Target sequence (a DUF6917 domain-containing protein from unclassified Candidatus Bathyarchaeota, possibly just one domain of it): MSKSPYDTTKITPSLYGNRSPVEGKVVAILHVSFKDRGLKLIDTKSRAVLRHEIHEIMITDEKKAAPGGGADRVAAVAFFEITRGGLIVTGDAVTAAGHKIGDLVGYDENHMPNHLGIILYAPTLDEPTLAVGDKIAFRRPN

Starting minibinder, 77 residues: HSLKELRRELRKAVIEAKEYLKETGKETPEKRDTLKSIYALAEDEDFTPDDIKALIAHFIAQFGGQKYQDSLSPLLQ

Co-folded model of the target and the binder:
Amino acid sequence: MSKSPYDTTKITPSLYGNRSPVEGKVVAILHVSFKDRGLKLIDTKSRAVLRHEIHEIMITDEKKAAPGGGADRVAAVAFFEITRGGLIVTGDAVTAAGHKIGDLVGYDENHMPNHLGIILYAPTLDEPTLAVGDKIAFRRPN
Amino acid sequence: HSLKELRRELRKAVIEAKEYLKETGKETPEKRDTLKSIYALAEDEDFTPDDIKALIAHFIAQFGGQKYQDSLSPLLQ
């Protein structure tokens, strides 16, 4: 019965592709990982974020992670502050200090309104090397 | 469409969606926060028309129905 609330012939990926980058900076580094986190990713693929909001970056190596799905192996990487707001979208390439740290795969709202969890896919759970002040950027996929 | 027109129409749609959700009892904290964020970004002076069009697409994906697709999709042309 339920179907998409919008016409996908009019809301195409190209409409998201011309966005200005969303940027932030690392404000705290987390060194916590979970094997059985039980993370549930919300159904939505895009999220509006405002300058000065502080959000959490997590990574998973589980290829199944996607909107509406879940992730159990998760590393909590960092809190970061948005320095240039906008729309972030699943599939975005995410970089820290110019080095790619993962692809955006979904969101966790369990800690709202305090912060949004932003989940990235990376092929390993090895924590990227980060420092406080490092620039975070969300960019359209190539 | 001009940036001013895109912003005006998006803000109008956000207000209508907020009223609809309140009237129907369907407002959640998540939907309320999403509408606040879209409204705030629609006023961002650094945004391009393409940024606003992406916000309109996001709004339709989150709060769509035939009404918003009919009224807002022409702005995405």

The site combines a short target helix carrying Leu15 and Tyr16, the loop from Asn18 to Ser20, and strands that include Ser46 to Val49 and Arg84, Gly86 and Leu87. In the starting design, binder helix 3 lies along the target's Leu15 to Ser20 stretch, while helix 2 rests against target Ala48 and Leu50. All structures and outcomes here are computed, not measured. Each round edits the template, meaning the best design so far, and is compared with it.

Round 1 applies p.Gln69Tyr, and binding is predicted to stay flat. In binder helix 4, Gln69 lies against target Tyr6 and Asp7 and hydrogen bonds to the Asp7 backbone. Tyrosine trades all that for contact with target Lys10, and binder Ala57 and Gly65 also lose contacts near the target's N-terminus. That edge of the interface seems to rearrange at little cost. The template keeps Gln69.

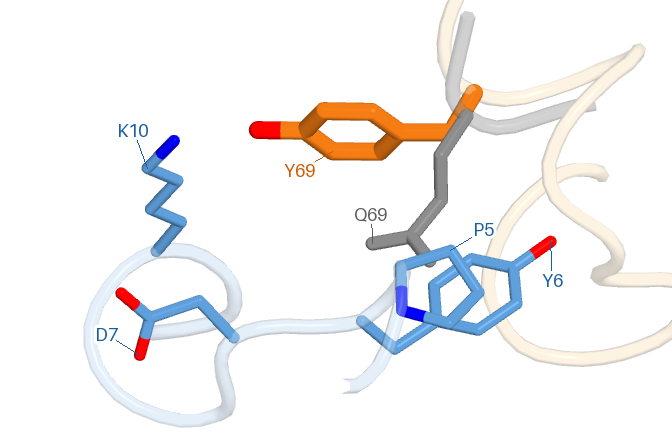
Binder p.Gln69Tyr near target Tyr6, Asp7 and Lys10, with the old side chain in gray, the new one in orange and target residues in blue. In every panel, a dashed line is a polar contact in that particular model; the text counts only contacts that most of the models share.

Round 2 is p.Ala57Ile, and the predicted verdict is an improved binder. Ala57, in helix 3, touches target Ile11, Leu15 and Tyr16. Isoleucine keeps only Leu15 and Tyr16, while binder Ile60, Ala61 and Gly65 lose their contacts with target Ile11, Tyr6 and Pro5. The larger hydrophobic side chain may cover Leu15 and Tyr16 more fully, though the contacts alone don't show a gain. Ile57 joins the template.

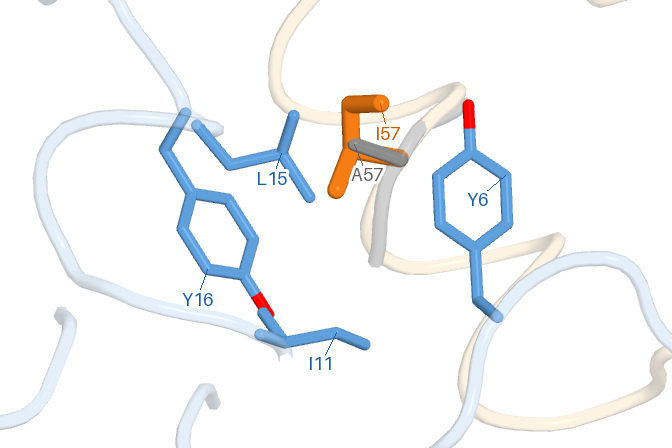
Binder p.Ala57Ile with target Tyr6, Ile11, Leu15 and Tyr16.

Under p.Phe47Gln in round 3, interaction with the target is predicted to be favoured. Binder Phe47, in the loop between helices 2 and 3, sits against target Gly85 and Gly86. Glycines leave their backbone accessible, and glutamine hydrogen bonds to that of Gly85. Binder Ser37 also reaches target Ala48, and binder Asp51 gains a salt bridge with target Arg84, so the benefit may come from the whole region settling differently. Gln47 is carried forward.

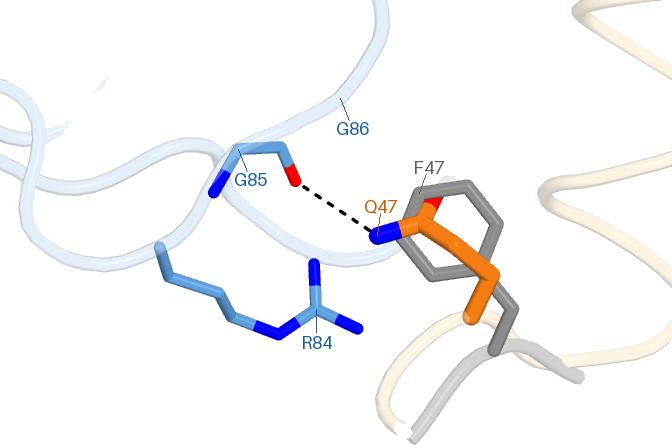
Binder p.Phe47Gln beside target Arg84, Gly85 and Gly86.

Following p.Asp46Asn in round 4, the target is expected to be bound about as well as by the template. This binder loop residue makes a backbone hydrogen bond to target Arg84 before and after the edit. That bond does not need a charged side chain, which plausibly explains the tolerance. Asp46 stays.

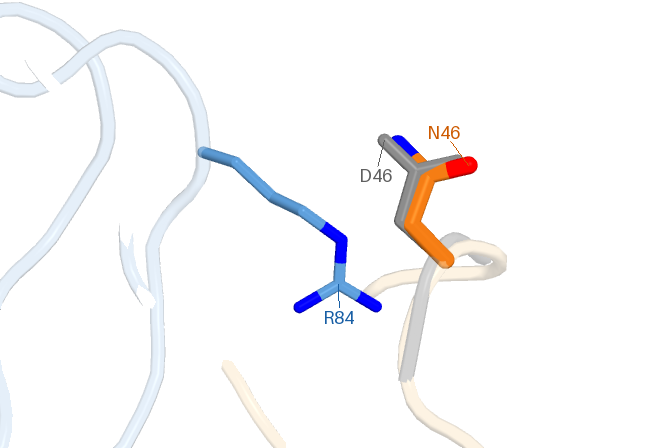
Binder p.Asp46Asn next to target Arg84.

Round 5 brings p.Asp33Gln, whose predicted affinity probably stays level with the template. Asp33, in binder helix 2, only grazes target Met112, and glutamine finds no lasting partner. There is apparently little to lose here, and the edit is not kept.

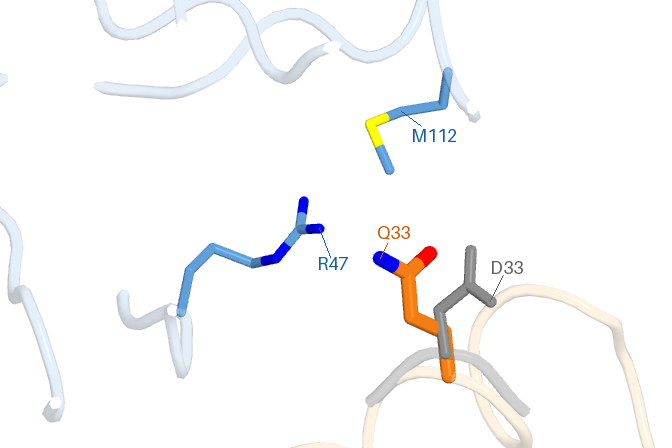
Binder p.Asp33Gln with target Arg47 and Met112.

Round 6 compares p.Gln62Asn with the template, and the computed outcome is flat for binding. Gln62, in binder helix 3, leans on target Thr44. Asparagine has the same amide on a shorter arm and hardly reaches it, suggesting that this contact contributes little. Gln62 remains.

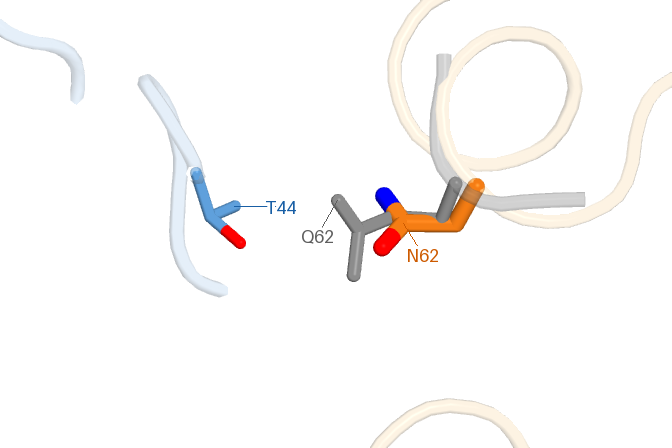
Binder p.Gln62Asn near target Thr44.

If p.Ala54Ile is applied, as in round 7, binding is predicted to go down sharply. Ala54, in binder helix 3, nestles against target Tyr16 and Arg19. Isoleucine touches both and adds target Leu15 and Leu87, but more contacts need not mean a better fit. The likely reading is that the space suits a methyl group and a branched side chain crowds it. The template keeps Ala54.

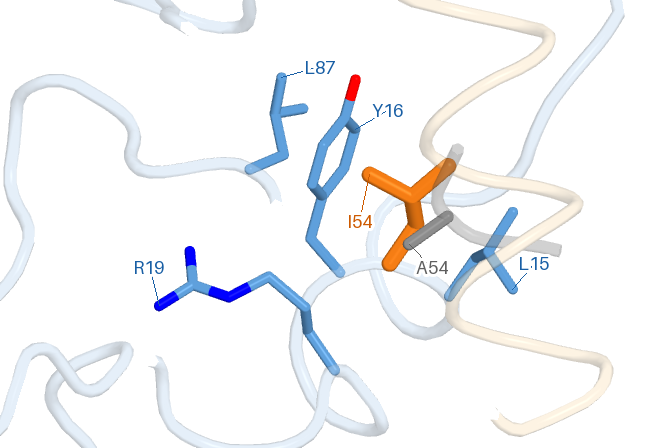
Binder p.Ala54Ile among target Leu15, Tyr16, Arg19 and Leu87.

For p.Ile57Val in round 8, the predicted verdict is an equivalent binder. Valine keeps isoleucine's contacts with target Leu15 and Tyr16 and also touches Ile11. Elsewhere, binder Glu30 is no longer close to the like-charged target Glu109. Taken with round 2, this suggests that either branched hydrophobic residue serves the patch better than alanine. Ile57 stays.

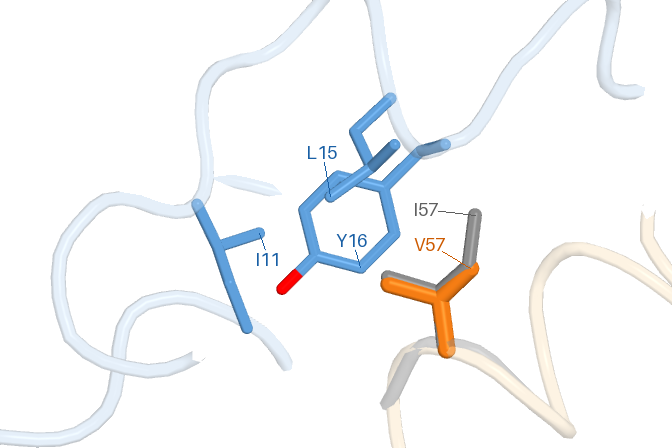
Binder p.Ile57Val with target Ile11, Leu15 and Tyr16.

Under p.Asp51Ser in round 9, the modelled interaction is strongly disfavoured. Asp51, in binder helix 3, fits against target Ser20, hydrogen bonds to its side chain and backbone, and forms the salt bridge with target Arg84. Serine preserves the hydrogen bonds but loses the close packing and the salt bridge. Hydrogen bonding alone therefore seems insufficient, with the carboxylate's charge and fit the likely missing pieces. Asp51 is retained.

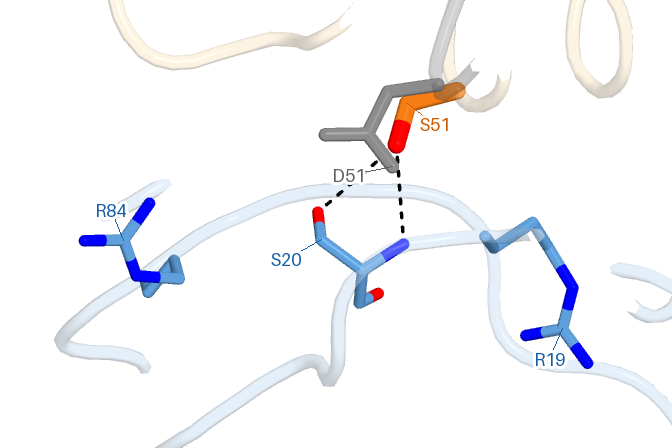
Binder p.Asp51Ser with target Arg19, Ser20 and Arg84.

Following p.Leu55Val in round 10, the target should be bound about as well as before, according to the prediction. Leu55, in binder helix 3, meets target Leu87, which the shorter valine only brushes. Binder Ser37 also loses target Ala48, and binder Leu41 loses target Gly85. These contacts appear able to loosen without much penalty. The template is unchanged.

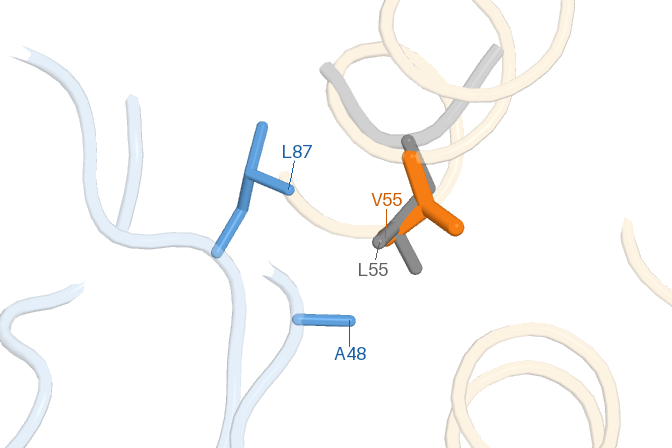
Binder p.Leu55Val near target Ala48 and Leu87.

Round 11 combines p.Asp51Glu, p.Ala54Asp and p.Ala61Phe, all in helix 3, and predicted affinity sinks far below the template. Glu51 keeps the hydrogen bonds to target Ser20 and the Arg84 salt bridge, but rests on Arg19 instead of Ser20. Asp54 stays against target Tyr16, loses Arg19 and hydrogen bonds to the Gly17 backbone. Phe61 spreads over target Tyr6, Ile11, Thr12 and Tyr16, where alanine only skimmed Ile11, and binder Gly65 and Gln69 gain contacts nearby.

A larger, charged residue at position 54 is a plausible culprit given round 7, but the three effects cannot be separated. None of the edits is kept.

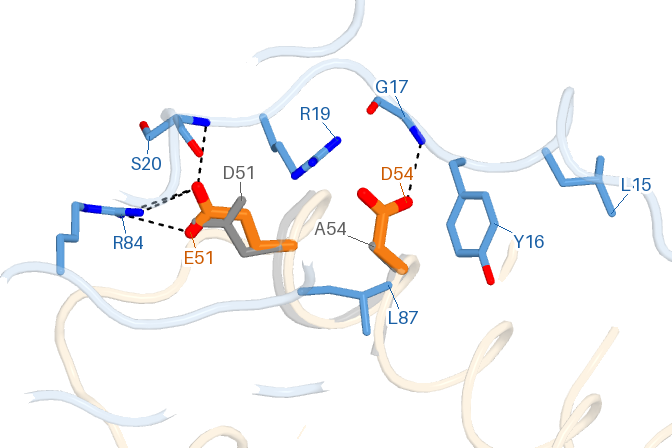
Binder p.Asp51Glu and p.Ala54Asp with target Tyr16, Gly17, Arg19, Ser20 and Arg84.

Round 12 sets p.Asp33Asn, p.Ile38Asn and p.Asp51Phe against the template, and the computed outcome is strongly negative for binding. In helix 2, Asn33 only skims target Arg47, Ala48 and Met112, and Asn38 loses isoleucine's faint contact with target Ala48. Phe51 abandons target Ser20 and Arg84, lying against Arg19 and Gly86 and making a backbone hydrogen bond with Asn18. Binder Leu41, Asp46 and Gln47 also lose their links to target Arg84 and Gly85. Disruption of this polar network would fit round 9, although the other edits may contribute. The template stands.

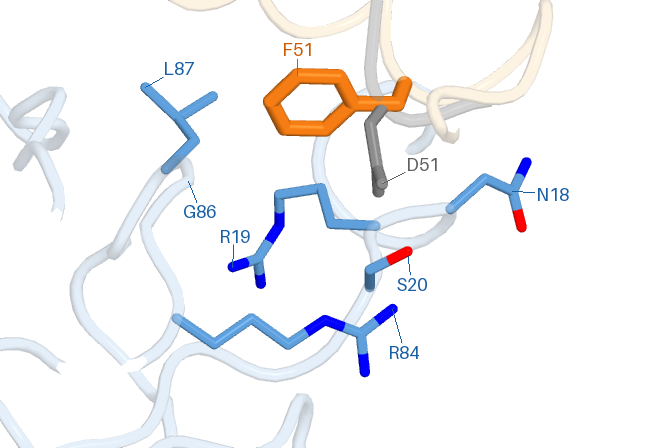
Binder p.Asp51Phe among target Asn18, Arg19, Ser20, Arg84 and Gly86.

If p.Thr48Ser, p.Asp51Val and p.Gly64Tyr are applied together in round 13, binding is predicted to drop steeply. Binder loop position 48 is marginal to target Ser20 with either side chain, and Tyr64 loses glycine's fleeting contact with target Pro5. Val51 cannot make aspartate's hydrogen bonds or salt bridge and scarcely reaches Ser20. Binder Asp46 loses its bond to target Arg84, while binder Asp33 gains a salt bridge with target Arg47. Position 51 is again the natural suspect, though it is not isolated here. The set is dropped.

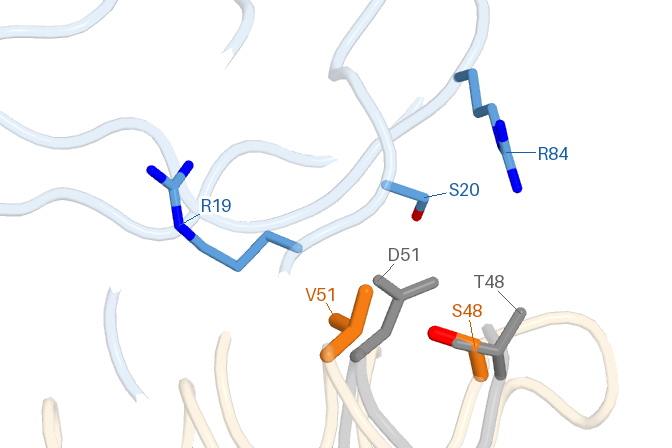
Binder p.Asp51Val and p.Thr48Ser with target Arg19, Ser20 and Arg84.

Round 14 enters p.Glu30Met, p.Gly64Pro and p.Gly65Arg, and the predicted verdict is an improved binder. Glu30, in binder helix 2, presses against target Glu109, placing like charges together. Neutral methionine keeps that contact and adds target Met112. In the loop after helix 3, neither Pro64 nor Arg65 has a stable target partner, and the glycines they replace had little or none.

Relieving repulsion while adding hydrophobic contact is an attractive explanation, but replacing two glycines could also stiffen the loop, so no single edit gets the credit. All three join the template.

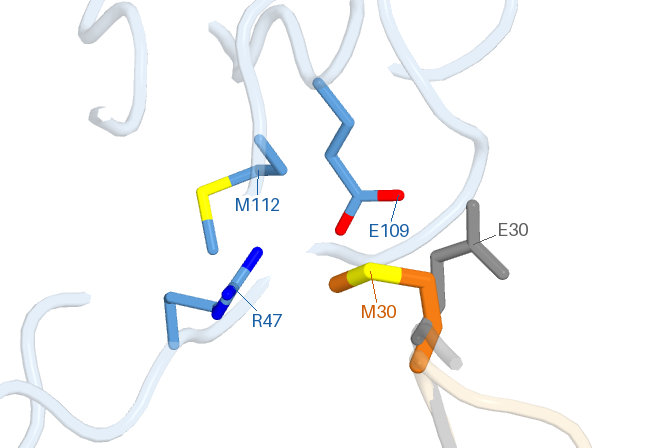
Binder p.Glu30Met with target Arg47, Glu109 and Met112.

Under p.Met30Arg in round 15, the interaction is predicted to be essentially unaffected. Arginine stays against target Glu109 and forms a salt bridge with it, but gives up target Met112. The exchange looks even, perhaps because avoiding a negative charge here matters more than supplying a positive one. Met30 stays.

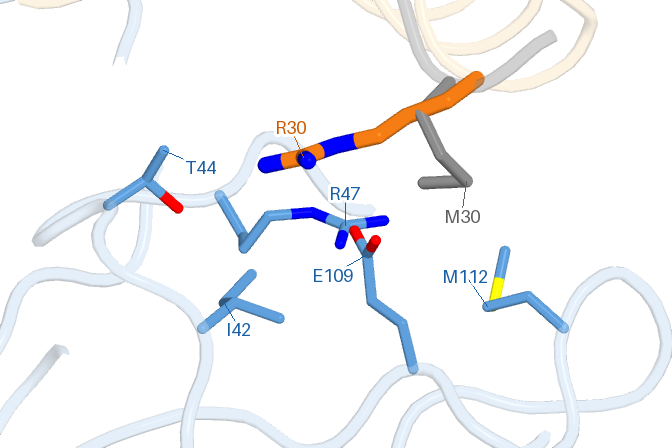
Binder p.Met30Arg with target Arg47, Glu109 and Met112.

Following p.Ile60Leu in round 16, the target is expected to be held about as well as by the template. Ile60, in binder helix 3, has no consistent target contact by now. Leucine reaches target Tyr6, while binder Ser37 loses target Ala48. Either the changes offset each other or both are minor. Ile60 remains.

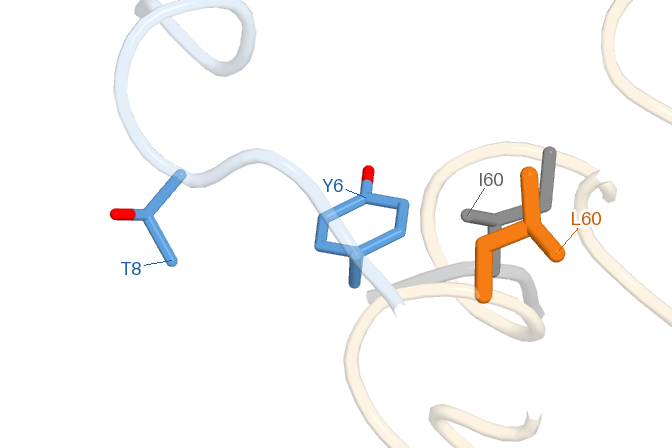
Binder p.Ile60Leu near target Tyr6 and Thr8.

Round 17 revisits p.Asp33Gln, and modelled affinity probably stays level with the template. The setting differs from round 5, because binder Asp33 now forms a salt bridge with target Arg47. Glutamine loses it and only grazes target Glu53, and binder Ser37 again loses target Ala48. This charge pair seems dispensable, in contrast to what round 9 suggests for binder Asp51. The edit is not kept.

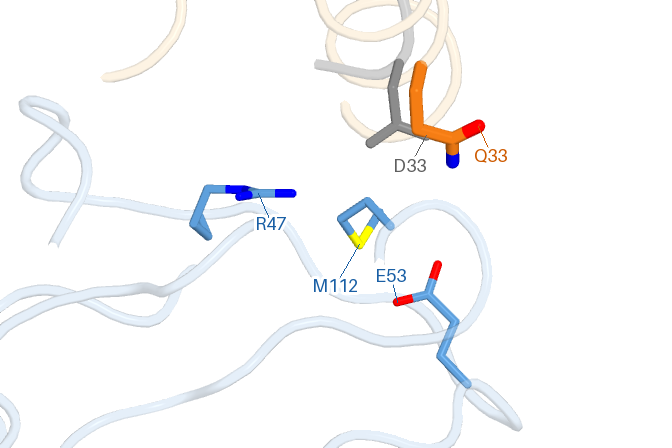
Binder p.Asp33Gln with target Arg47, Glu53 and Met112.

Round 18 tests p.Met30Arg, p.Asp46Glu and p.Ile60Leu together, and the computed outcome is flat for binding. Arg30 again swaps target Met112 for a salt bridge with Glu109, this time also touching Ile42. Glu46 keeps the backbone hydrogen bond to target Arg84. Leu60 only brushes target Tyr6, which binder Gln69 now contacts. The result agrees with the neutral single edits at these positions, and the template stays as it is.

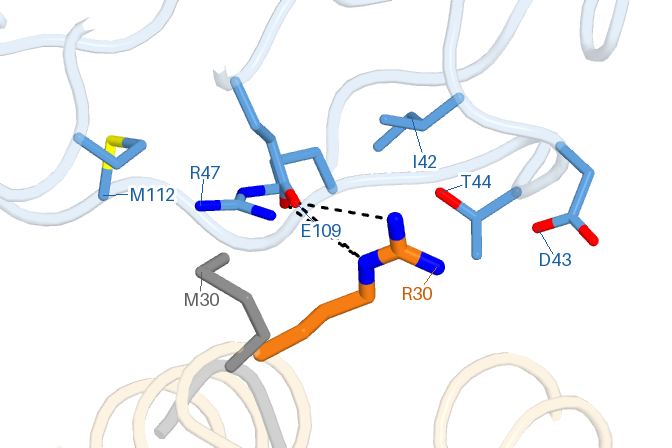
Binder p.Met30Arg with target Ile42, Arg47, Glu109 and Met112.

The best design overall comes from round 14 and carries p.Glu30Met, p.Phe47Gln, p.Ala57Ile, p.Gly64Pro and p.Gly65Arg. It is predicted to bind far better than the start, with a confidently modelled interface.

Final sequence: HSLKELRRELRKAVIEAKEYLKETGKETPMKRDTLKSIYALAEDEDQTPDDIKALIIHFIAQFPRQKYQDSLSPLLQ

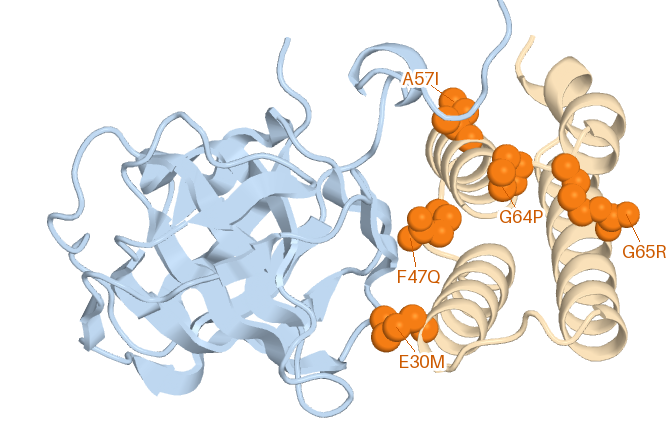
The final complex, with the target in pale blue, the binder in pale orange and side chains that differ from the start as orange spheres.

For this target, the predictions favour an interface centred on binder helix 3 and the loop before it. They favour aspartate at 51 to engage target Ser20 and Arg84, a small alanine at 54 against target Tyr16 and Arg19, and isoleucine or valine at 57 over target Leu15 and Tyr16. At 47, glutamine bonding to the target's Gly85 backbone does better than phenylalanine. At 30, methionine and arginine do equally well beside target Glu109, though the advantage over glutamate is seen only together with Pro64 and Arg65.

Binder Ser37, Ala40 and Leu41 cover target Leu50, binder Asp50 meets target Asn18, and binder His58 engages target Ser46 and Leu87, but these positions are never varied, so their needs are untested. Binder positions 33, 46, 55, 60, 62 and 69 tolerate the single edits tried, with no predicted gain. The predictions argue against replacing Asp51, adding bulk at 54 and, more tentatively, putting an acidic side chain next to target Glu109.